Target, a PepSY domain-containing protein from Planococcus: MKRLSLLVLFLSPLLFGCMQEPQITESEAIAIIEELNTNSFGTAEVISIEYSWGRYELEWENEGNCEWGIDHVDGDDGSVKMKQASIC

Starting binder, a nanobody numbered sequentially along its chain: EVQLVESGGGLVQPGGSLRLSCTTSTSLSSLTRTGWYRQAPGKQRELVASIRSDGRTNYADSMKGRFTISRDNARNTVFLEMNNLTTEDTAVYYCNAMERQSEMYYTMYWGQGTQVTVSS

Folding the sequences together gives this model.
């Protein structure tokens, strides 16, 4: 919540462009990324998640495959862009 | 571009059942996953169930035991069987599909939704 409390309180019901809630929830973004990065070698686990600028940034790891990465999930439609991937 | 067409929504009494259908414009085996989300008035969209190209299913915890996702690959159709419905299941139900565009990018497609209303 980055709103200035003074301004938001005075204009709350009329503010255009207040906090935009994502259509994709945090738990769904986690599920998308864990499903995408789980394979026969191991199960992926999200270790951090942040939402900003209309998308989630998730850091994940798959210990069984010795793999980790950072993915973005669009907060409105759930589309995924993989930003980093590393292996041992 | 993948097109998704939902059907099967409607009005049902509490305790009732409905079956939703979603027909895709491409083979289900060419999509990373297909599934169902719902959005009740004033709430965020939430996952209901999904099915991957290899047949693996995933359900939201609150849907376990009442809802079943299945598919007919020959007809490019995904189904959601909903049982023991309550008024809290009232929502617009959206079919969705995820398609891999490249090594680094997946696109999510959405249908227009079908209304399910549970009311006595």
């Amino acid at each position: 919540m980055k709103r200035l409390s003074l301004l938001v309180l005075f204009l709350s019901p009329l503010l255009f462009g207040c906090m935009q809630e994502p259509q994709i929830t945090e738990s769904e973004a986690i599920a998308i990324i864990e499903e995408l990065n789980t394979n026969s070698f191991g199960t992926a686990e999200v270790i951090s998640i942040e939402y900003s600028w209309g998308r989630y940034e998730l850091e994940w790891e798959n210990e069984g495959n010795c793999e980790w990465g950072i993915d973005h999930v669009d907060g409105d439609d759930g589309s995924v862009k993989m930003k980093q991937a590393s292996i041992c | 571009e993948v097109q998704l067409v939902e059907s099967g929504g409607g009005l049902v009494q509490p305790g009732g059942s409905l079956r939703l259908s979603c027909t895709t414009s491409t083979s289900l085996s060419s999509l990373t996953r297909t599934g169902w989300y719902r959005q009740a008035p004033g709430k965020q969209r939430e996952l209901v169930a999904s099915i991957r190209s290899d047949g693996r299913t995933n359900y939201a915890d609150s849907m376990k035991g009442r809802f079943t996702i299945s598919r007919d690959n020959a007809r490019n159709t995904v189904f959601l069987e909903m049982n023991n419905l309550t008024t809290e299941d009232t929502a617009v139900y959206y079919c969705n599909a995820m398609e891999r565009q490249s090594e680094m990018y997946y696109t999510m497609y959405w249908g227009q939704g079908t209304q399910v209303t549970v009311s006595s």

The site spans a target helix bearing Glu28, Ile32, Glu35 and Leu36, a strand from Gly78 to Met82, and nearby loops. The binder's CDR3 runs along the strand, pairing backbones with it, while CDR1, CDR2 and framework Tyr37 meet the helix. All structures and effects on binding here are computational judgments, not measurements. Each design is compared with the reference, the best so far, and all mutations are in the binder.

## Design 1: positions 32 and 58

With tyrosine in place of Thr32 in CDR1 and aspartate in place of Asn58 in CDR2, the binder is far less likely to bind, by the model. No reliable complex emerges. Thr32 only grazes the target's Leu36 and Asn58 has no consistent partner, so the old contacts do not explain the loss.

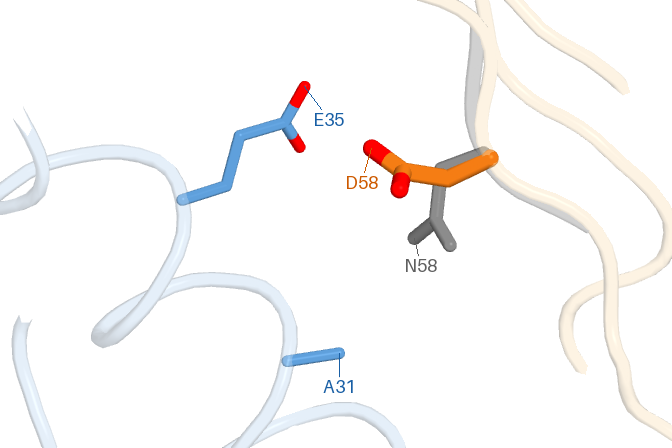
Aspartate in place of Asn58, overlaid on the reference pose near target Ala31 and Glu35, with the old side chain gray, the new orange and the target blue. These views use one predicted model apiece and draw its polar contacts as dashes; the text counts only contacts that most of the models share.

## Design 2: positions 50 and 105

Alanine in place of Ser50 in CDR2 and asparagine in place of Tyr105 in CDR3 are predicted to be very damaging. The model cannot place this binder with confidence. Ser50 only brushes the target's Glu35, but Tyr105 covers target residues Ser79 to Lys81, a surface that a small polar side chain may leave bare.

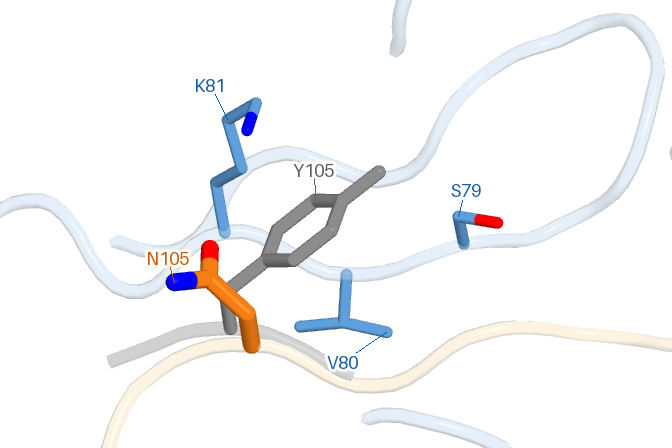
Asparagine in place of Tyr105, beside target Ser79, Val80 and Lys81.

## Design 3: positions 56, 105, 107 and 108

This design has leucine in place of Arg56 in CDR2 and, in CDR3, valines in place of Tyr105 and Thr107 and histidine in place of Met108. It is expected to be a much weaker binder, and its pose is uncertain. In the reference, Met108 lies against the target's Ile32, Asp77 and Gly78. Polar histidine may fit poorly there, though any of the mutations could be responsible.

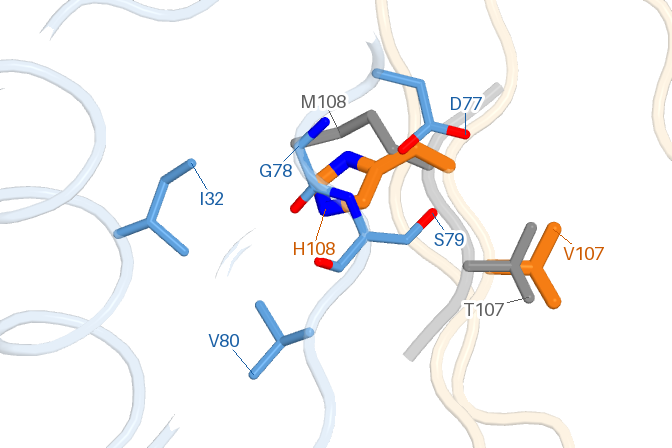
Histidine in place of Met108 and valine in place of Thr107, overlaid on the reference pose near target Ile32 and Asp77 to Val80.

## Design 4: positions 56 and 58

With lysine in place of Arg56 and tryptophan in place of Asn58, the modelled interaction gets weaker. Lysine loses arginine's light touch on the target's Thr38, and the large indole only skims target Ala31 and Glu35. The binder's Arg52 gains a hydrogen bond to the Thr38 backbone, evidently too little to compensate.

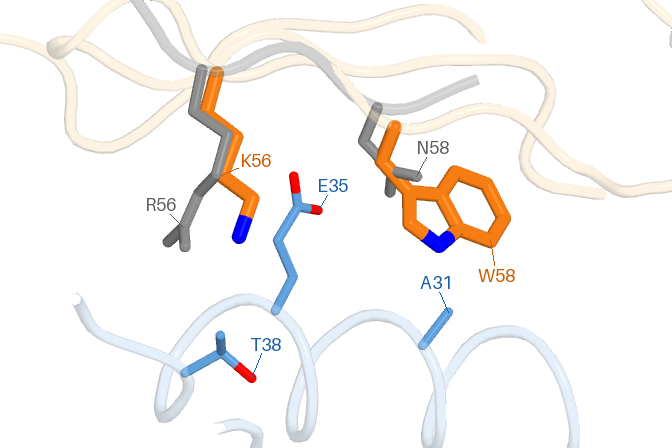
Lysine in place of Arg56 and tryptophan in place of Asn58, near target Ala31, Glu35 and Thr38.

## Design 5: positions 104 to 107

CDR3 receives aspartate in place of Met104, methionine in place of Tyr105, phenylalanine in place of Tyr106 and serine in place of Thr107. The design is predicted to bind more tightly and becomes the reference. Asp104 adds a salt bridge to the target's Lys81 while keeping its backbone bond to Met82. Phe106 retains tyrosine's contacts with the target's hydrophobic Leu36, Val80 and Met82. Met105 rests only on Lys81, and Ser107 remains marginal. No single mutation can take the credit.

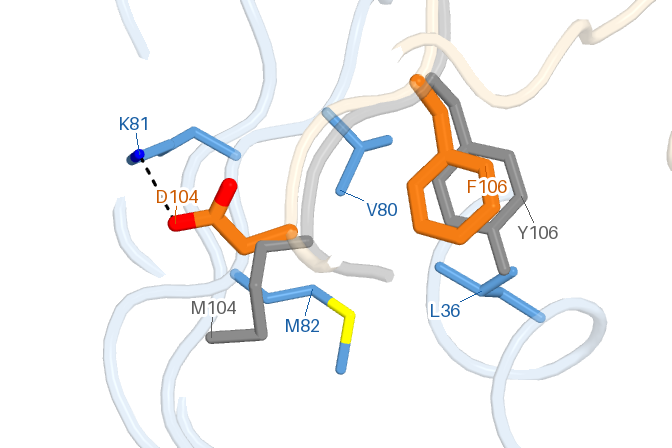
Phenylalanine in place of Tyr106 and aspartate in place of Met104, with target Leu36, Val80, Lys81 and Met82.

## Design 6: position 104

Threonine in place of Asp104 is predicted to be tolerated, with about the same binding, so the reference keeps aspartate. The salt bridge to the target's Lys81 disappears, while the backbone bond to Met82 survives. The charge pair therefore seems dispensable, perhaps because water competes for it.

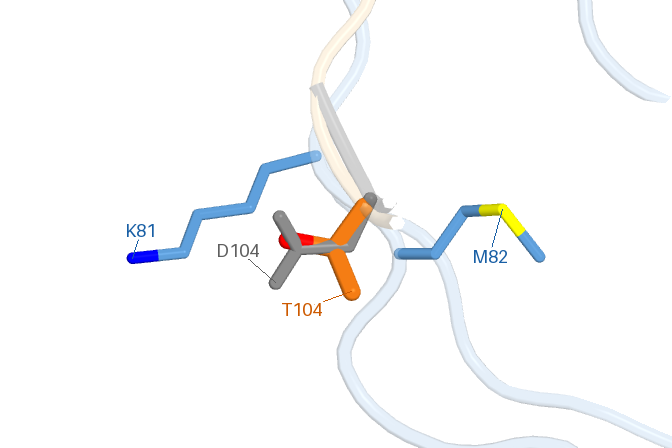
Threonine in place of Asp104, beside target Lys81 and Met82.

## Design 7: position 33

Phenylalanine in place of Arg33 in CDR1 is predicted to be advantageous and is carried forward. Arginine forms a salt bridge with the target's Glu35; the ring instead lies across both Glu35 and Leu36. The binder's Met98 also settles against target Leu36 and Val80. This lone mutation suggests that covering the helix's nonpolar surface is worth more than pairing with its charge.

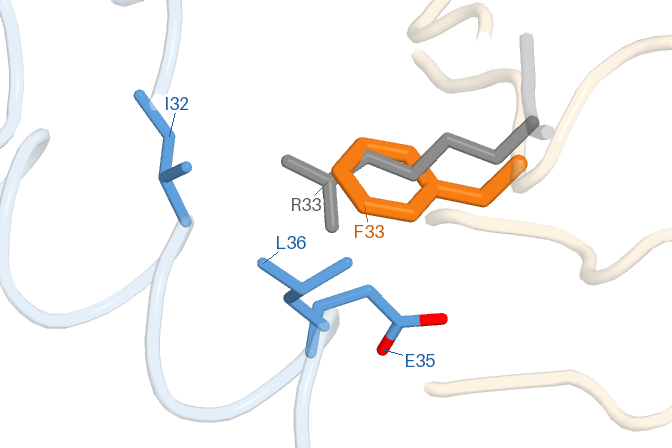
Phenylalanine in place of Arg33, near target Ile32, Glu35 and Leu36.

## Design 8: positions 33 and 105

Valine in place of Phe33 and leucine in place of Met105 make the binder much less likely to bind, by the model. Leucine keeps the contact with the target's Lys81, but valine loses Leu36 and scarcely reaches Glu35, so it is probably too short. Some new helix contacts form elsewhere, while the binder's Met108 loses its backbone hydrogen bond to target Ser79.

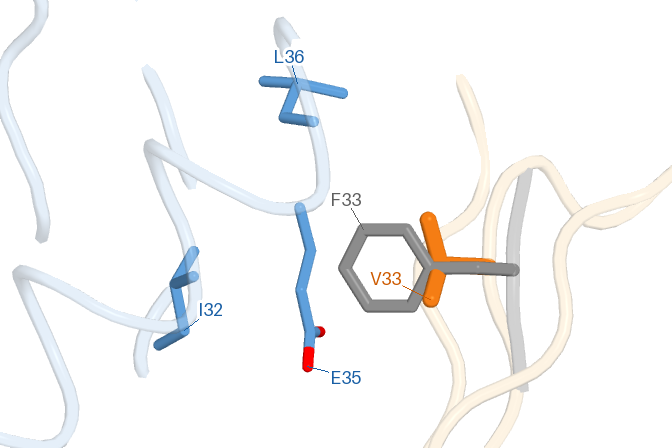
Valine in place of Phe33, near target Ile32, Glu35 and Leu36.

## Design 9: positions 32 and 106

Given asparagine in place of Thr32 and glutamine in place of Phe106, the design is predicted to bind far more weakly. Asn32 meets the target's Leu36 more fully, but Gln106 loses Met82, although it keeps Leu36, Val80 and the backbone pairing. Setting a polar amide among hydrophobic side chains is a plausible cost.

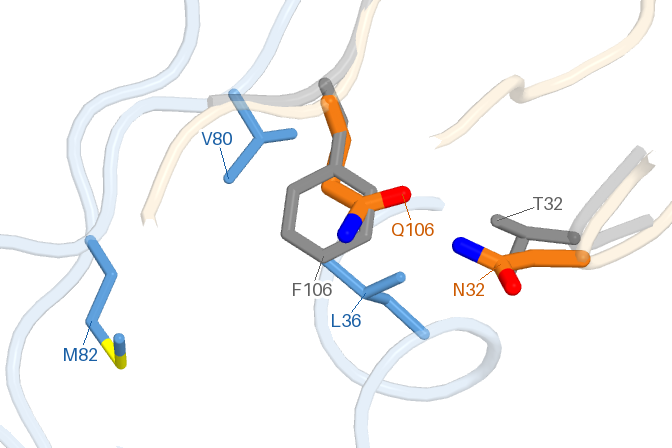
Glutamine in place of Phe106 and asparagine in place of Thr32, with target Leu36, Val80 and Met82.

## Design 10: positions 34 and 106

The modelled interaction weakens with methionine in place of Thr34 in CDR1 and tyrosine in place of Phe106. Position 34 has no lasting target contact either way, and tyrosine keeps all of phenylalanine's partners, so the contacts offer no explanation. The hydroxyl may be unwelcome, or methionine may disturb the nanobody itself.

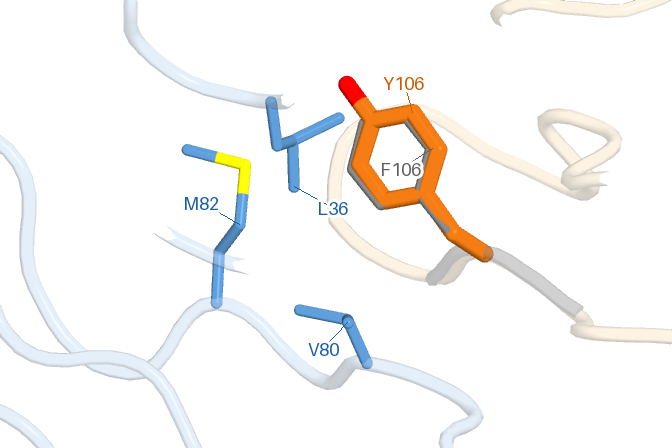
Tyrosine in place of Phe106, with target Leu36, Val80 and Met82.

## Design 11: positions 98 and 108

With leucines in place of Met98 and Met108 in CDR3, the design is expected to be a stronger binder and becomes the reference. Leu98 holds the target's Leu36, Leu108 holds Ile32 and Gly78, and the binder's Phe33 now reaches Ile32. Several contacts go, including Met108's backbone bond to target Ser79 and framework Trp110's hold on target Ile24 and Asp77. Leucine, less flexible than methionine, may fit the helix at a lower entropic cost.

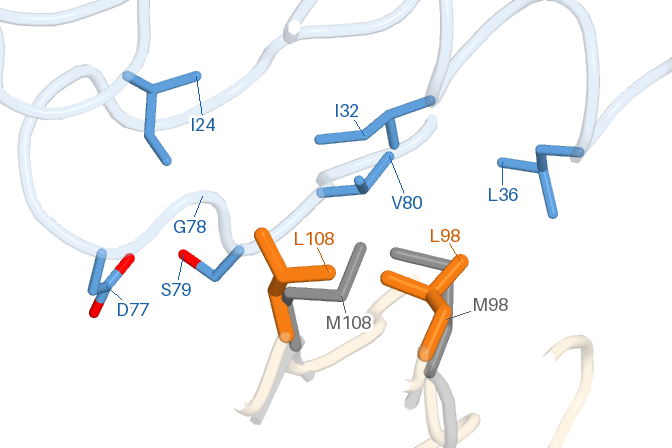
Leucines in place of Met98 and Met108, with target Ile24, Ile32, Leu36 and Asp77 to Val80.

## Design 12: positions 32 and 100

Valine in place of Thr32 and glutamine in place of Arg100 in CDR3 leave predicted binding essentially unchanged, and neither is kept. Both are peripheral: position 32 still only grazes the target's Leu36, and position 100 has no regular partner. The binder's Phe33 slips off Leu36 without evident cost.

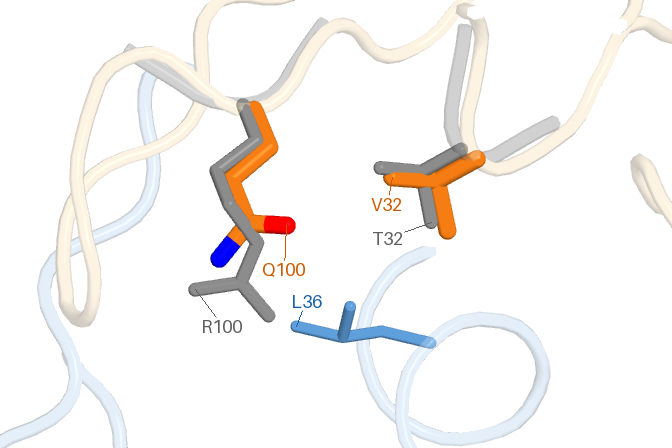
Valine in place of Thr32 and glutamine in place of Arg100, with target Leu36.

## Design 13: positions 52, 56, 98 and 108

Lysines in place of Arg52, Arg56 and Leu98, together with valine in place of Leu108, are predicted to be severely damaging. No dependable pose remains. In the reference, the arginines engage the target's helix end and following loop, while the leucines cover its Leu36 and Ile32. A charge at 98 and a shorter side chain at 108 could each disrupt that hydrophobic contact.

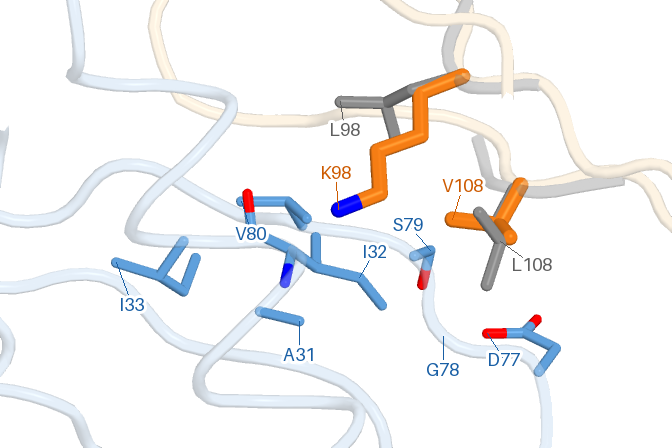
Valine in place of Leu108 and lysine in place of Leu98, overlaid on the reference pose near target Ala31 to Ile33 and Asp77 to Val80.

## Design 14: positions 52 and 105

With alanine in place of Arg52 and tyrosine in place of Met105, the binder is more likely to bind, by the model, and both mutations are kept. Tyrosine lies across the target's Ser79 and Lys81 and hydrogen bonds to Ser79. Alanine gives up arginine's bonds to the backbone of target Glu35 and Thr38, but the binder's Arg56 takes over at Thr38. Either mutation could supply the gain.

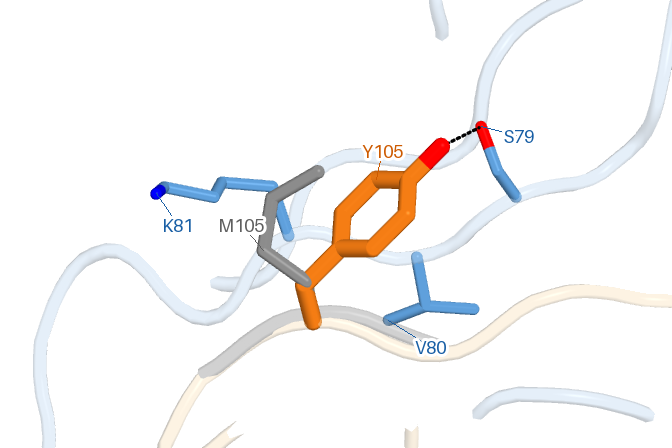
Tyrosine in place of Met105, beside target Ser79, Val80 and Lys81.

## Design 15: positions 56, 58, 105 and 106

This design carries tyrosine in place of Arg56, lysine in place of Asn58, phenylalanine in place of Tyr105 and leucine in place of Phe106. It is predicted to bind more weakly. Tyr56 loses the hydrogen bond to the target's Thr38 and the contact with Asn39; Phe105 loses the bond to Ser79 and the contact with Lys81. These losses may outweigh Lys58's new salt bridge to target Glu34. Leu106 keeps the ring's partners.

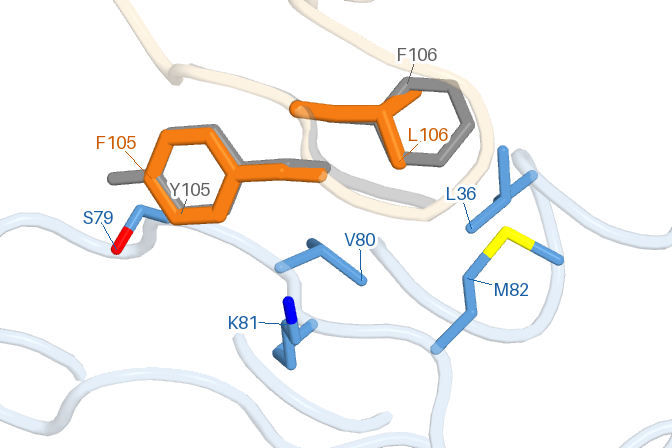
Leucine in place of Phe106 and phenylalanine in place of Tyr105, with target Leu36 and Ser79 to Met82.

## Design 16: positions 98 and 106

Threonine in place of Leu98 and leucine in place of Phe106 make the modelled interaction much weaker. Thr98 no longer reaches the target's Leu36, Leu106 this time misses Met82, and the binder's Phe33 loses target Ile32. Shrinking both side chains probably leaves the hydrophobic centre underfilled.

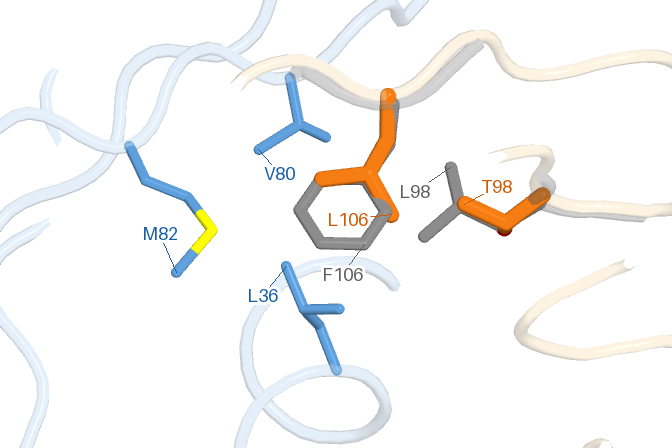
Leucine in place of Phe106 and threonine in place of Leu98, with target Leu36, Val80 and Met82.

## What the target wants

Design 14 is the best overall, with a confidently modelled interface and much tighter predicted binding than the start: EVQLVESGGGLVQPGGSLRLSCTTSTSLSSLTFTGWYRQAPGKQRELVASIASDGRTNYADSMKGRFTISRDNARNTVFLEMNNLTTEDTAVYYCNALERQSEDYFSLYWGQGTQVTVSS

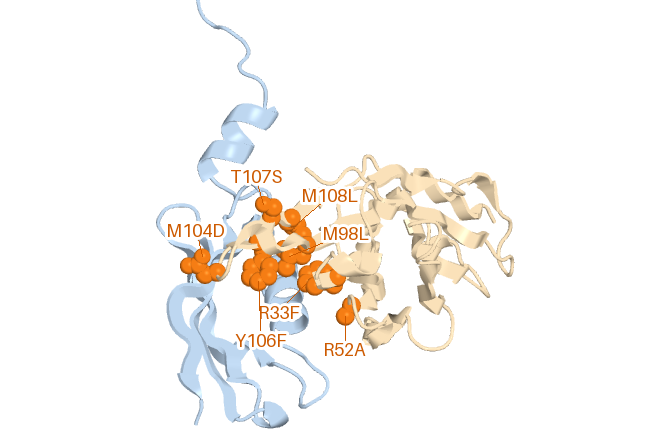
The final complex, with the target pale blue, the binder pale orange and side chains that differ from the start as orange spheres.

The predictions favor hydrophobic coverage of the target's Ile32, Leu36, Val80 and Met82, provided by phenylalanines at binder positions 33 and 106 and leucines at 98 and 108. Phe33 is the only gain traced to a single mutation. Designs with shorter, polar or charged replacements at these positions fare worse, though always alongside other mutations.

Along the target strand, the predictions favor keeping the backbone pairing of binder residues 104 and 106, with tyrosine at 105 reaching target Ser79 and Lys81. At the rim, binder Arg56 bonds to the target's Thr38, Ser50 to Glu35, and framework Arg45 pairs with Glu28. The salt bridges made from binder positions 33 and 104 appear expendable, so avoid pursuing charge pairs at the expense of a well-filled hydrophobic centre.